Nanobody variants against a Clan AA aspartic protease

Clan AA aspartic protease target: MRTLITGKVVDFVPTFGAHMDGKCLILNEEGDFEITVDTGFNGGIAIPLEMMDKMDMEFFGYDTFTLATGDIVELPMFMGKVILDDYESKTWFIPGDSLLGMSFLSTVGSILCFDFENETVELRR

Starting nanobody, numbered sequentially like the target: QVQLQESGGGLVQPGGSLRLSCAASGFTFSKSLMGWVRQAPGEGREWVSAITPRKNRAYYADSVKGRFTIARDNVKNTLYLLMDSLKSDDTAVYYCARFGVYTTDPEYWRWYWGQGTQVTVSS

Structure prediction before any mutation:
Amino acid sequence: MRTLITGKVVDFVPTFGAHMDGKCLILNEEGDFEITVDTGFNGGIAIPLEMMDKMDMEFFGYDTFTLATGDIVELPMFMGKVILDDYESKTWFIPGDSLLGMSFLSTVGSILCFDFENETVELRR
Amino acid sequence: QVQLQESGGGLVQPGGSLRLSCAASGFTFSKSLMGWVRQAPGEGREWVSAITPRKNRAYYADSVKGRFTIARDNVKNTLYLLMDSLKSDDTAVYYCARFGVYTTDPEYWRWYWGQGTQVTVSS
């Protein structure tokens, strides 16, 4: 069991740092922007359309998602590259606010650990 | 309220060309991910093409790459699909679509499409 990436809990919101490097999304402890862990989002990664335009992506149409509210929505699906630690992974992206979904996190890691005392979040394998 | 109205469909022979148009209103067209989907009789909906807001990055399904061209005019709030080298497999109702976007504003979660325009490719 090892830590893949460490992030921060700010005002009870777990986040990782993110930035773009060429045509890929890079996840790290720090970055140009923050991306929020959303345990109610069962998808891959959501990021703004403007940032997706900077990536090498393939558009694969749309799929249905059930939101934590119970709403069922159809969202456009892109395939893009994400890098964290020493892993490079292709994953599904949707346009939206900056979120890490459970499908992505569970594919890359095994344990998502929130430490509210130290205000950290860790993805472990 | 979102309104999308397609036009330009018709009957063409294989190898022919058509230009579809979609007039859009009721939302900020220039900030929207727009595209075309199609539905052949007895089939589910199939995405055809998508185009991003301001940078006009275009995406195409493998079945239409090299033959179809999507374009947008953000001044006229109009989406286009130029279809060349049409094949019988392209026969479908074509819908202009505004794709959903997962933001904190739920108005943008839903995608919308118009009533469609029939394209028939028949020898």
């Amino acid at each position: 069991m090892r830590t893949l990436i460490t992030g921060k809990v700010v005002d009870f919101v777990p986040t990782f740092g993110a930035h773009m490097d060429g045509k890929c999304l890079i996840l790290n402890e720090e970055g140009d922007f923050e991306i929020t862990v959303d345990t109610g989002f069962n998808g891959g990664i959501a990021i703004p359309l403007e940032m997706m335009d900077k990536m090498d992506m393939e558009f694969f149409g749309y799929d249905t998602f059930t939101l934590a509210t119970g709403d069922i929505v159809e969202l456009p699906m892109f395939m893009g590259k994400v890098i964290l630690d020493d892993y490079e992974s292709k994953t599904w992206f949707i346009p939206g606010d900056s979120l890490l979904g459970m499908s992505f996190l569970s594919t890359v890691g095994s344990i998502l650990c929130f430490d509210f005392e130290n205000e950290t979040v860790e993805l472990r394998r | 309220q979102v309104q999308l109205q397609e036009s330009g469909g018709g009957l063409v022979q294989p190898g022919g060309s058509l230009r579809l148009s979609c007039a859009a209103s009721g939302f900020t067209f220039s900030k929207s991910l727009m595209g075309w989907v199609r539905q052949a009789p007895g089939e589910g909906r199939e995405w055809v093409s998508a185009i991003t807001p301001r940078k006009n990055r275009a995406y195409y399904a493998d079945s239409v790459k090299g033959r179809f061209t999507i374009a947008r005019d953000n001044v006229k709030n109009t989406l286009y699909l130029l279809m060349d080298s049409l094949k019988s497999d392209d026969t479908a109702v074509y819908y202009c679509a505004r794709f959903g976007v997962y933001t904190t504003d739920p108005e943008y979660w839903r995608w919308y499409w118009g009533q469609g325009t029939q394209v028939t490719v028949s020898s």

All structures and binding outcomes here are computed predictions, not measurements.

Trial 1. Q: In the binder's CDR3, W111 rests against target Y62 and E74. Is W111F predicted to outperform the starting design? A: Yes, by far, and it becomes the parent, the design that later swaps build on. F111 keeps both contacts, and binder F99 now reaches target Y62. The smaller ring may let its neighbors settle closer.

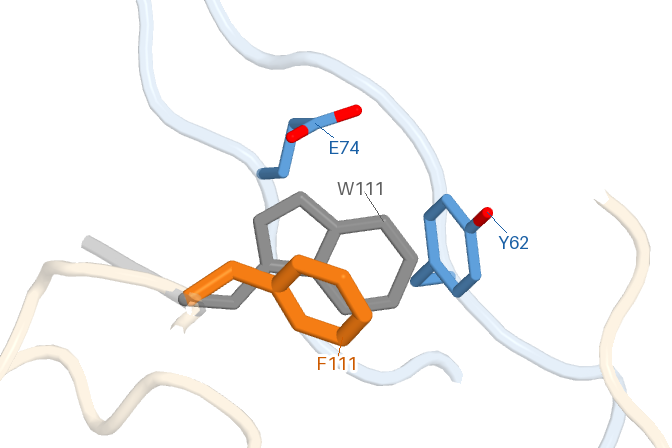
W111F, with the old side chain gray, the new one orange, and target Y62 and E74 blue. Here and below, any dashes link polar atoms that lie close in one sampled model; the text counts only contacts that most of the models share.

Trial 2. Q: Binder L33, in CDR1, touches target P76 and F78. Would you expect L33I to help engagement? A: No, it should hinder it badly, so the parent stays. No reliable pose emerges to explain why, though branching nearer the backbone may fit this nonpolar patch poorly.

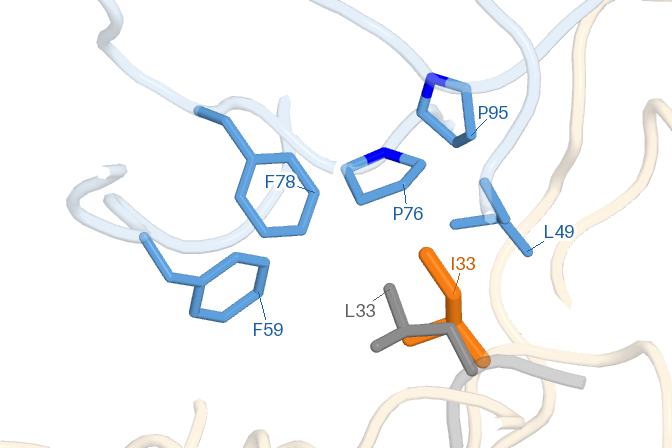
L33I with target P76, F78 and nearby residues.

Trial 3. Q: True or false: L33W, enlarging the same binder contact with target P76 and F78, would outperform the parent. A: False, predicted binding is far weaker. The pose is again uncertain, but the site may lack room for tryptophan.

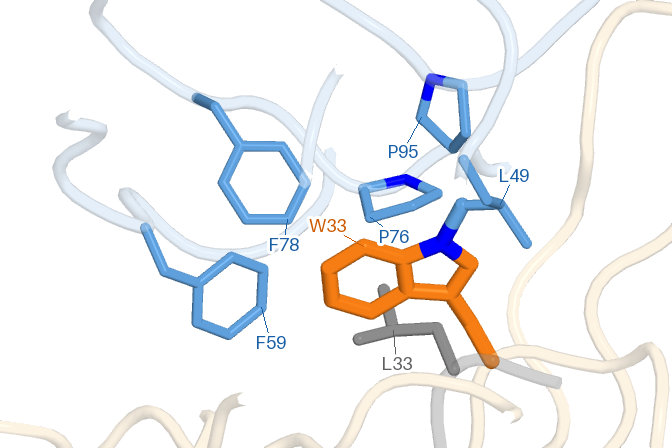
L33W with target P76, F78 and nearby residues.

Trial 4. Q: Binder F111 lies against target Y62 and E74. Does F111D beat the parent in modelled binding? A: No, it falls far short. D111 hydrogen-bonds to target Y62, but binder L33, W47 and A50 each lose a contact, despite gains elsewhere. A polar bond seems a poor substitute for ring packing, especially with a negative charge near target E74.

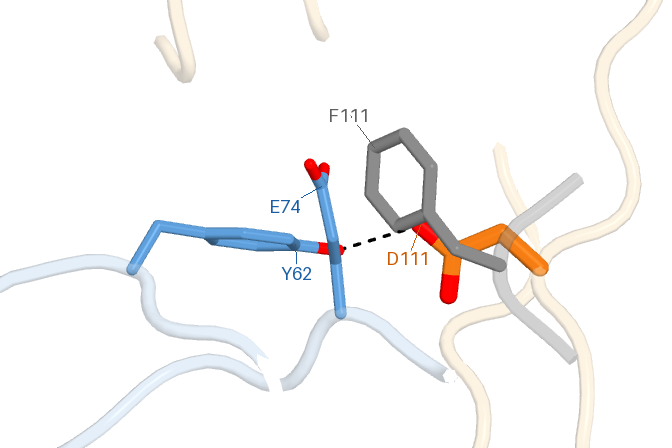
F111D beside target Y62 and E74.

Trial 5. Q: Binder Y59, in CDR2, meets target F59 and F78. Should Y59S help engagement? A: No, it is expected to hurt greatly. Serine still touches target F59, as binder L33 now does, but appears too short to reach F78.

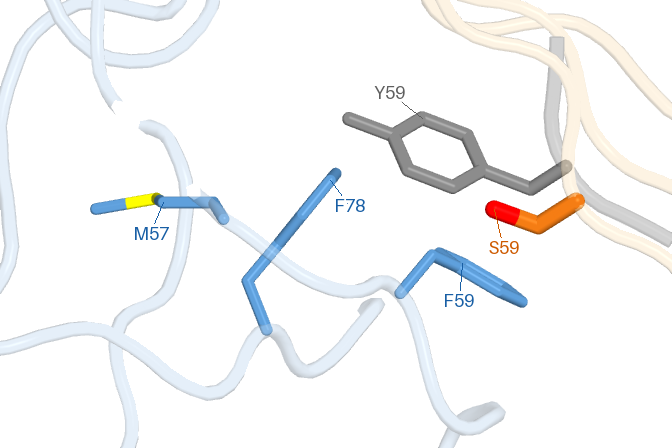
Y59S near target M57, F59 and F78.

Trial 6. Q: True or false: Y59M, replacing the binder ring on target F59 and F78 with a flexible chain, would outperform the parent. A: False, it is predicted to underperform. Methionine keeps both contacts, but probably matches these aromatic partners less well than a flat ring does.

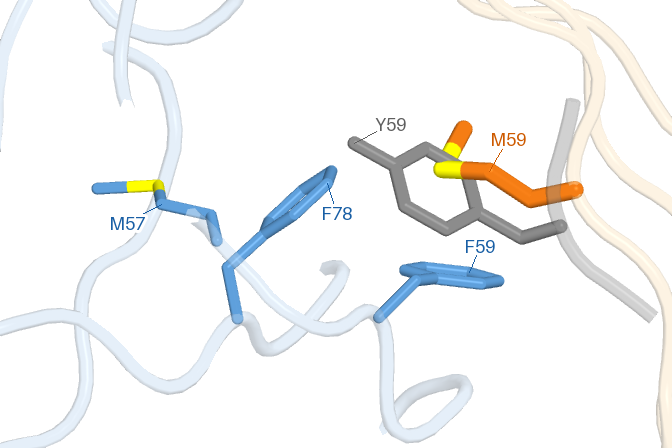
Y59M near target M57, F59 and F78.

Trial 7. Q: Binder T103, in CDR3, sits against target G96 and D97. Does T103R improve predicted binding? A: No, it underperforms. Arginine keeps both contacts and forms a salt bridge with D97, to which binder T104 gains a hydrogen bond. These contacts do not explain the decline.

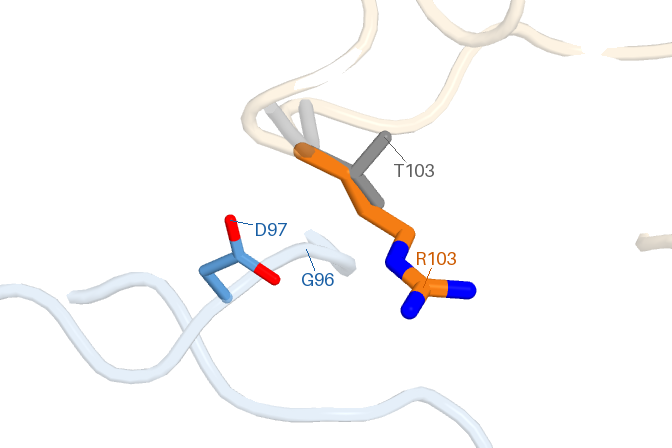
T103R beside target G96 and D97.

Trial 8. Q: Binder A50, in CDR2, touches target F59. Would you expect A50Y to help? A: No, it should hinder engagement severely. The binder cannot be placed with confidence; perhaps a ring overfills the space that alanine's methyl group occupies.

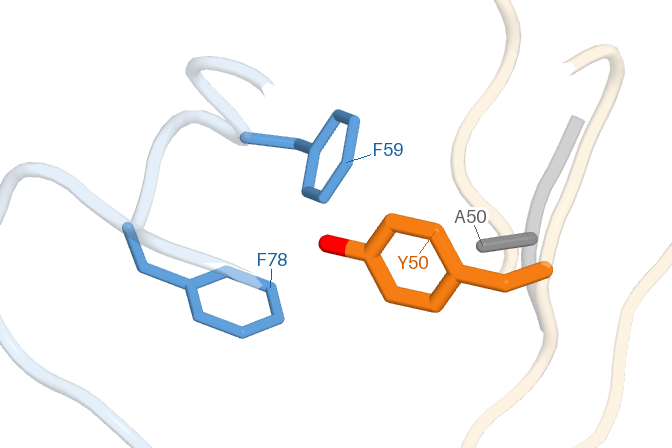
A50Y with target F59 and F78.

Trial 9. Q: Binder W109, in CDR3, contacts target L67, D71 and V73. True or false: W109L would outperform the parent. A: True, predicted binding improves, and the swap is carried forward. Leucine touches only V73. Binder T103 trades packing against target D97 for a hydrogen bond, while T104 loses its backbone bond there. A smaller nonpolar group may let the loop sit more comfortably.

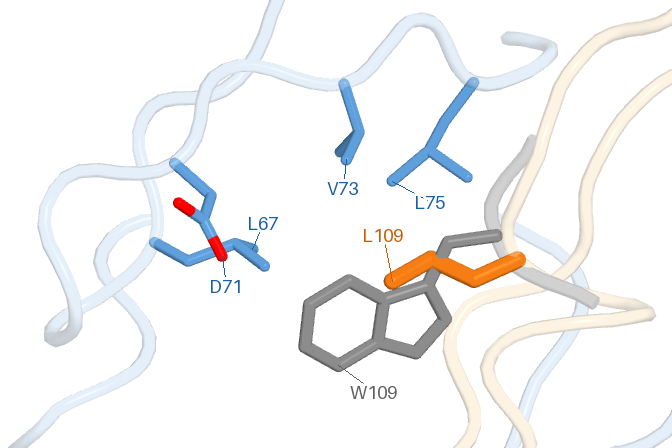
W109L among target L67, D71, V73 and L75.

Trial 10. Q: Does A50L, extending the binder's small contact with target F59, outperform the new parent? A: No, modelled binding is much weaker. Leucine still meets F59 and binder T104 regains its bond to target D97, but framework W47 loses target F60. The added bulk may wedge the surfaces apart.

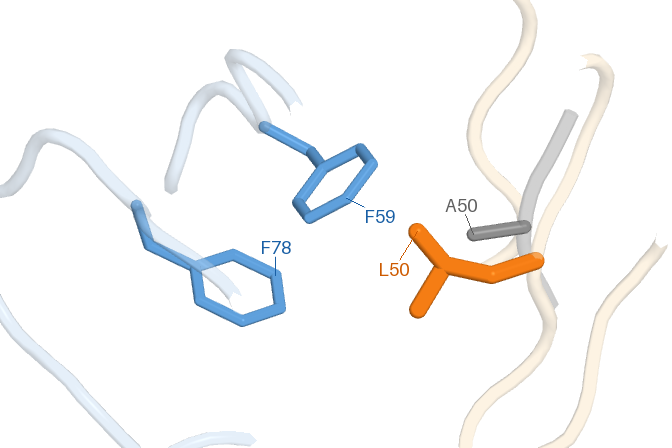
A50L with target F59 and F78.

Trial 11. Q: Binder T103 now hydrogen-bonds to target D97. Would you expect T103H to aid engagement? A: No, it should hinder it. Histidine finds no lasting target contact, suggesting that its ring cannot stand in for threonine's short reach to D97.

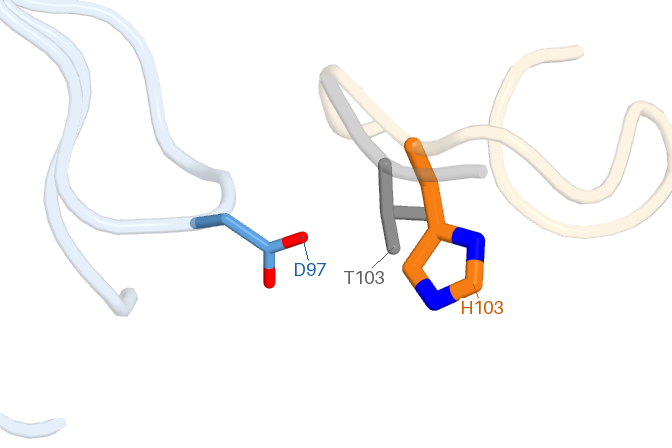
T103H near target D97.

Trial 12. Q: Binder F99, in CDR3, nestles among target F59, Y62 and P76. True or false: F99M would outperform the parent. A: False, it is predicted to do far worse, with no dependable pose. A rigid ring may be needed to span these three cyclic side chains.

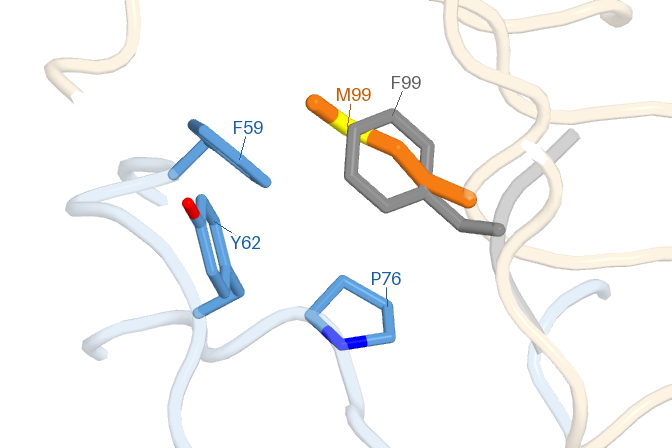
F99M with target F59, Y62 and P76.

Trial 13. Q: Binder R57, in CDR2, hydrogen-bonds to the backbone of target M55. Does R57V outperform the parent? A: No, they are predicted to bind alike, and the parent keeps R57. Valine only grazes target D53, so the arginine's bond seems to contribute little.

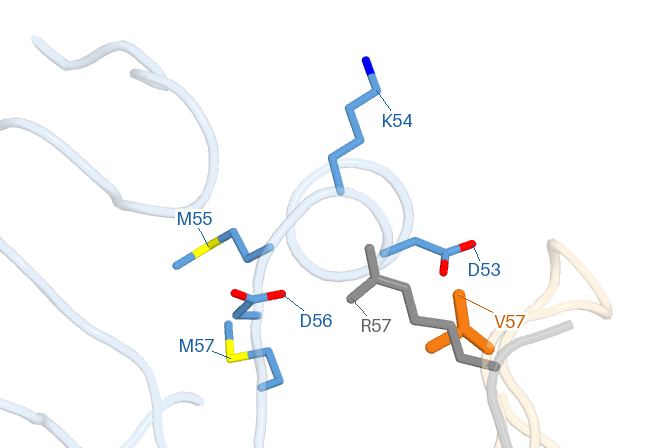
R57V beside target D53 through M57.

Trial 14. Q: Should T103Y, replacing the binder threonine bonded to target D97, help engagement? A: No, it is expected to hurt greatly. Tyrosine lies against target G96 and D97 without that bond. Binder L33 loses target L49, binder R45 loses its salt bridge to target E74, and binder R57 nears the target's like-charged K23. The large ring may shift the whole binder.

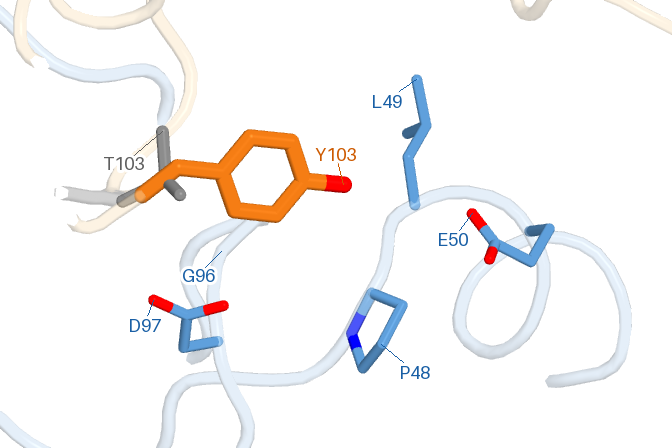
T103Y with target L49, G96, D97 and nearby residues.

Trial 15. Q: True or false: Y59I, where the binder's tyrosine spans target F59 and F78, would outperform the parent. A: False, computed binding drops sharply. Isoleucine retains only F59, and binder W47 loses target F60. As with serine, missing F78 may explain a larger decline than methionine's.

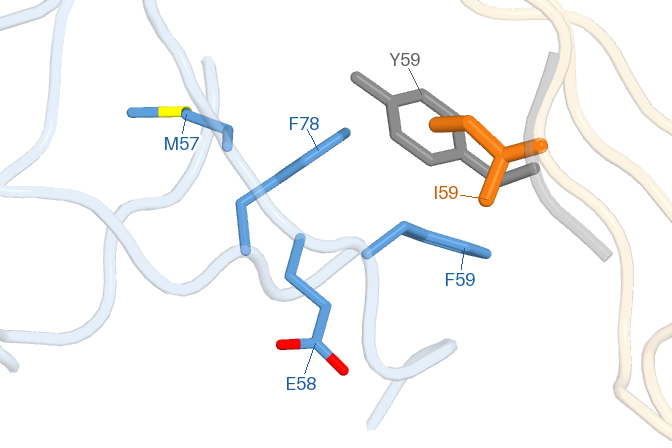
Y59I near target M57, E58, F59 and F78.

Trial 16. Q: Binder F111 contacts target Y62 and E74. Does F111R improve predicted binding? A: No, it underperforms. Arginine forms a salt bridge with E74 but leaves Y62, and binder R57 approaches the target's positive K23. Charge pairing apparently cannot repay the lost aromatic contact.

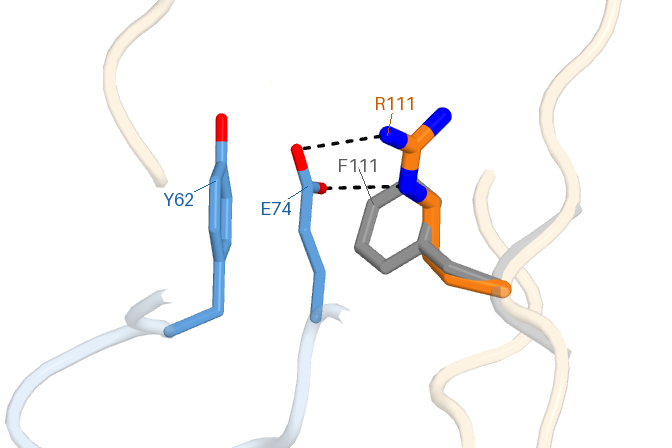
F111R beside target Y62 and E74.

Trial 17. Q: Binder R54, in CDR2, forms a salt bridge with target E50 and lies near the target's positive K54. Would you expect R54Y to help? A: Yes, engagement should improve, and the swap is kept. Tyrosine lies across target L49, E50 and D53, with a backbone hydrogen bond to D53, while binder R57 releases target M55. Broader packing and less repulsion probably outweigh the lost salt bridge.

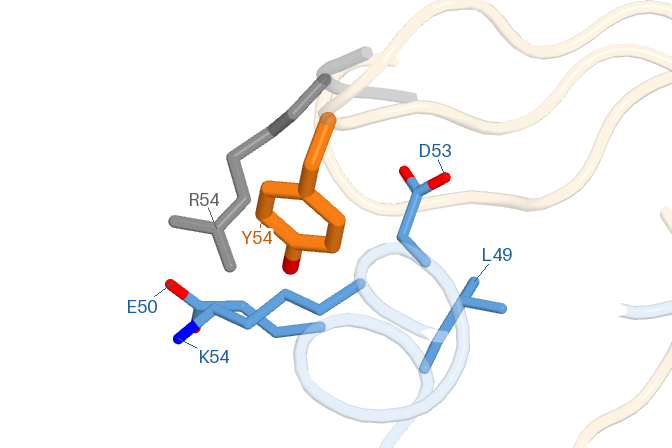
R54Y among target L49, E50, D53 and K54.

The best design in the series combines W111F, W109L and R54Y, and ranks far above the start in predicted binding, with a confidently modelled interface.

Final nanobody: QVQLQESGGGLVQPGGSLRLSCAASGFTFSKSLMGWVRQAPGEGREWVSAITPYKNRAYYADSVKGRFTIARDNVKNTLYLLMDSLKSDDTAVYYCARFGVYTTDPEYLRFYWGQGTQVTVSS

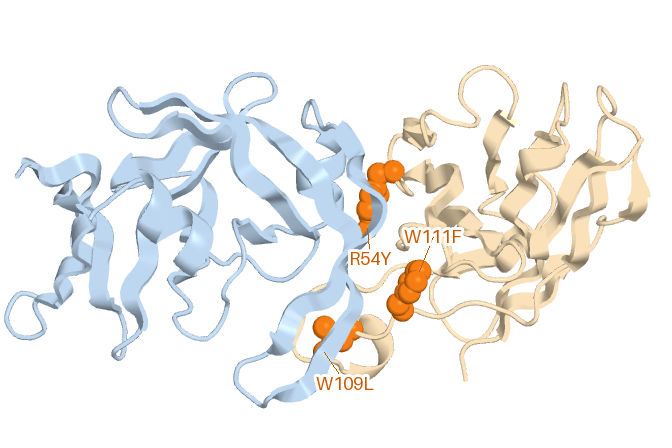
The final complex, with the target pale blue, the binder pale orange and the changed side chains as orange spheres.

What does this target want from a binder? The predictions favor closely fitted nonpolar side chains on the surface formed by target F59, Y62, P76 and F78. On the binder, that means leucine at 33, a small alanine at 50, tyrosine at 59, and phenylalanine at 99 and 111. They also favor leucine over tryptophan at 109 against target V73, tyrosine at 54 across target L49, E50 and D53, and a compact threonine at 103 beside target D97. Binder W47 and Y102 make broad contacts too, the latter with target F41, L67, L75, I94 and L99, though no swap tests them.

The predictions argue against bulk at binder 50 or 103, reshaping L33, and removing the rings at 59, 99 or 111. Arginines at 103 and 111 gain salt bridges yet lower predicted binding, so fit appears to matter more here than added charge pairs.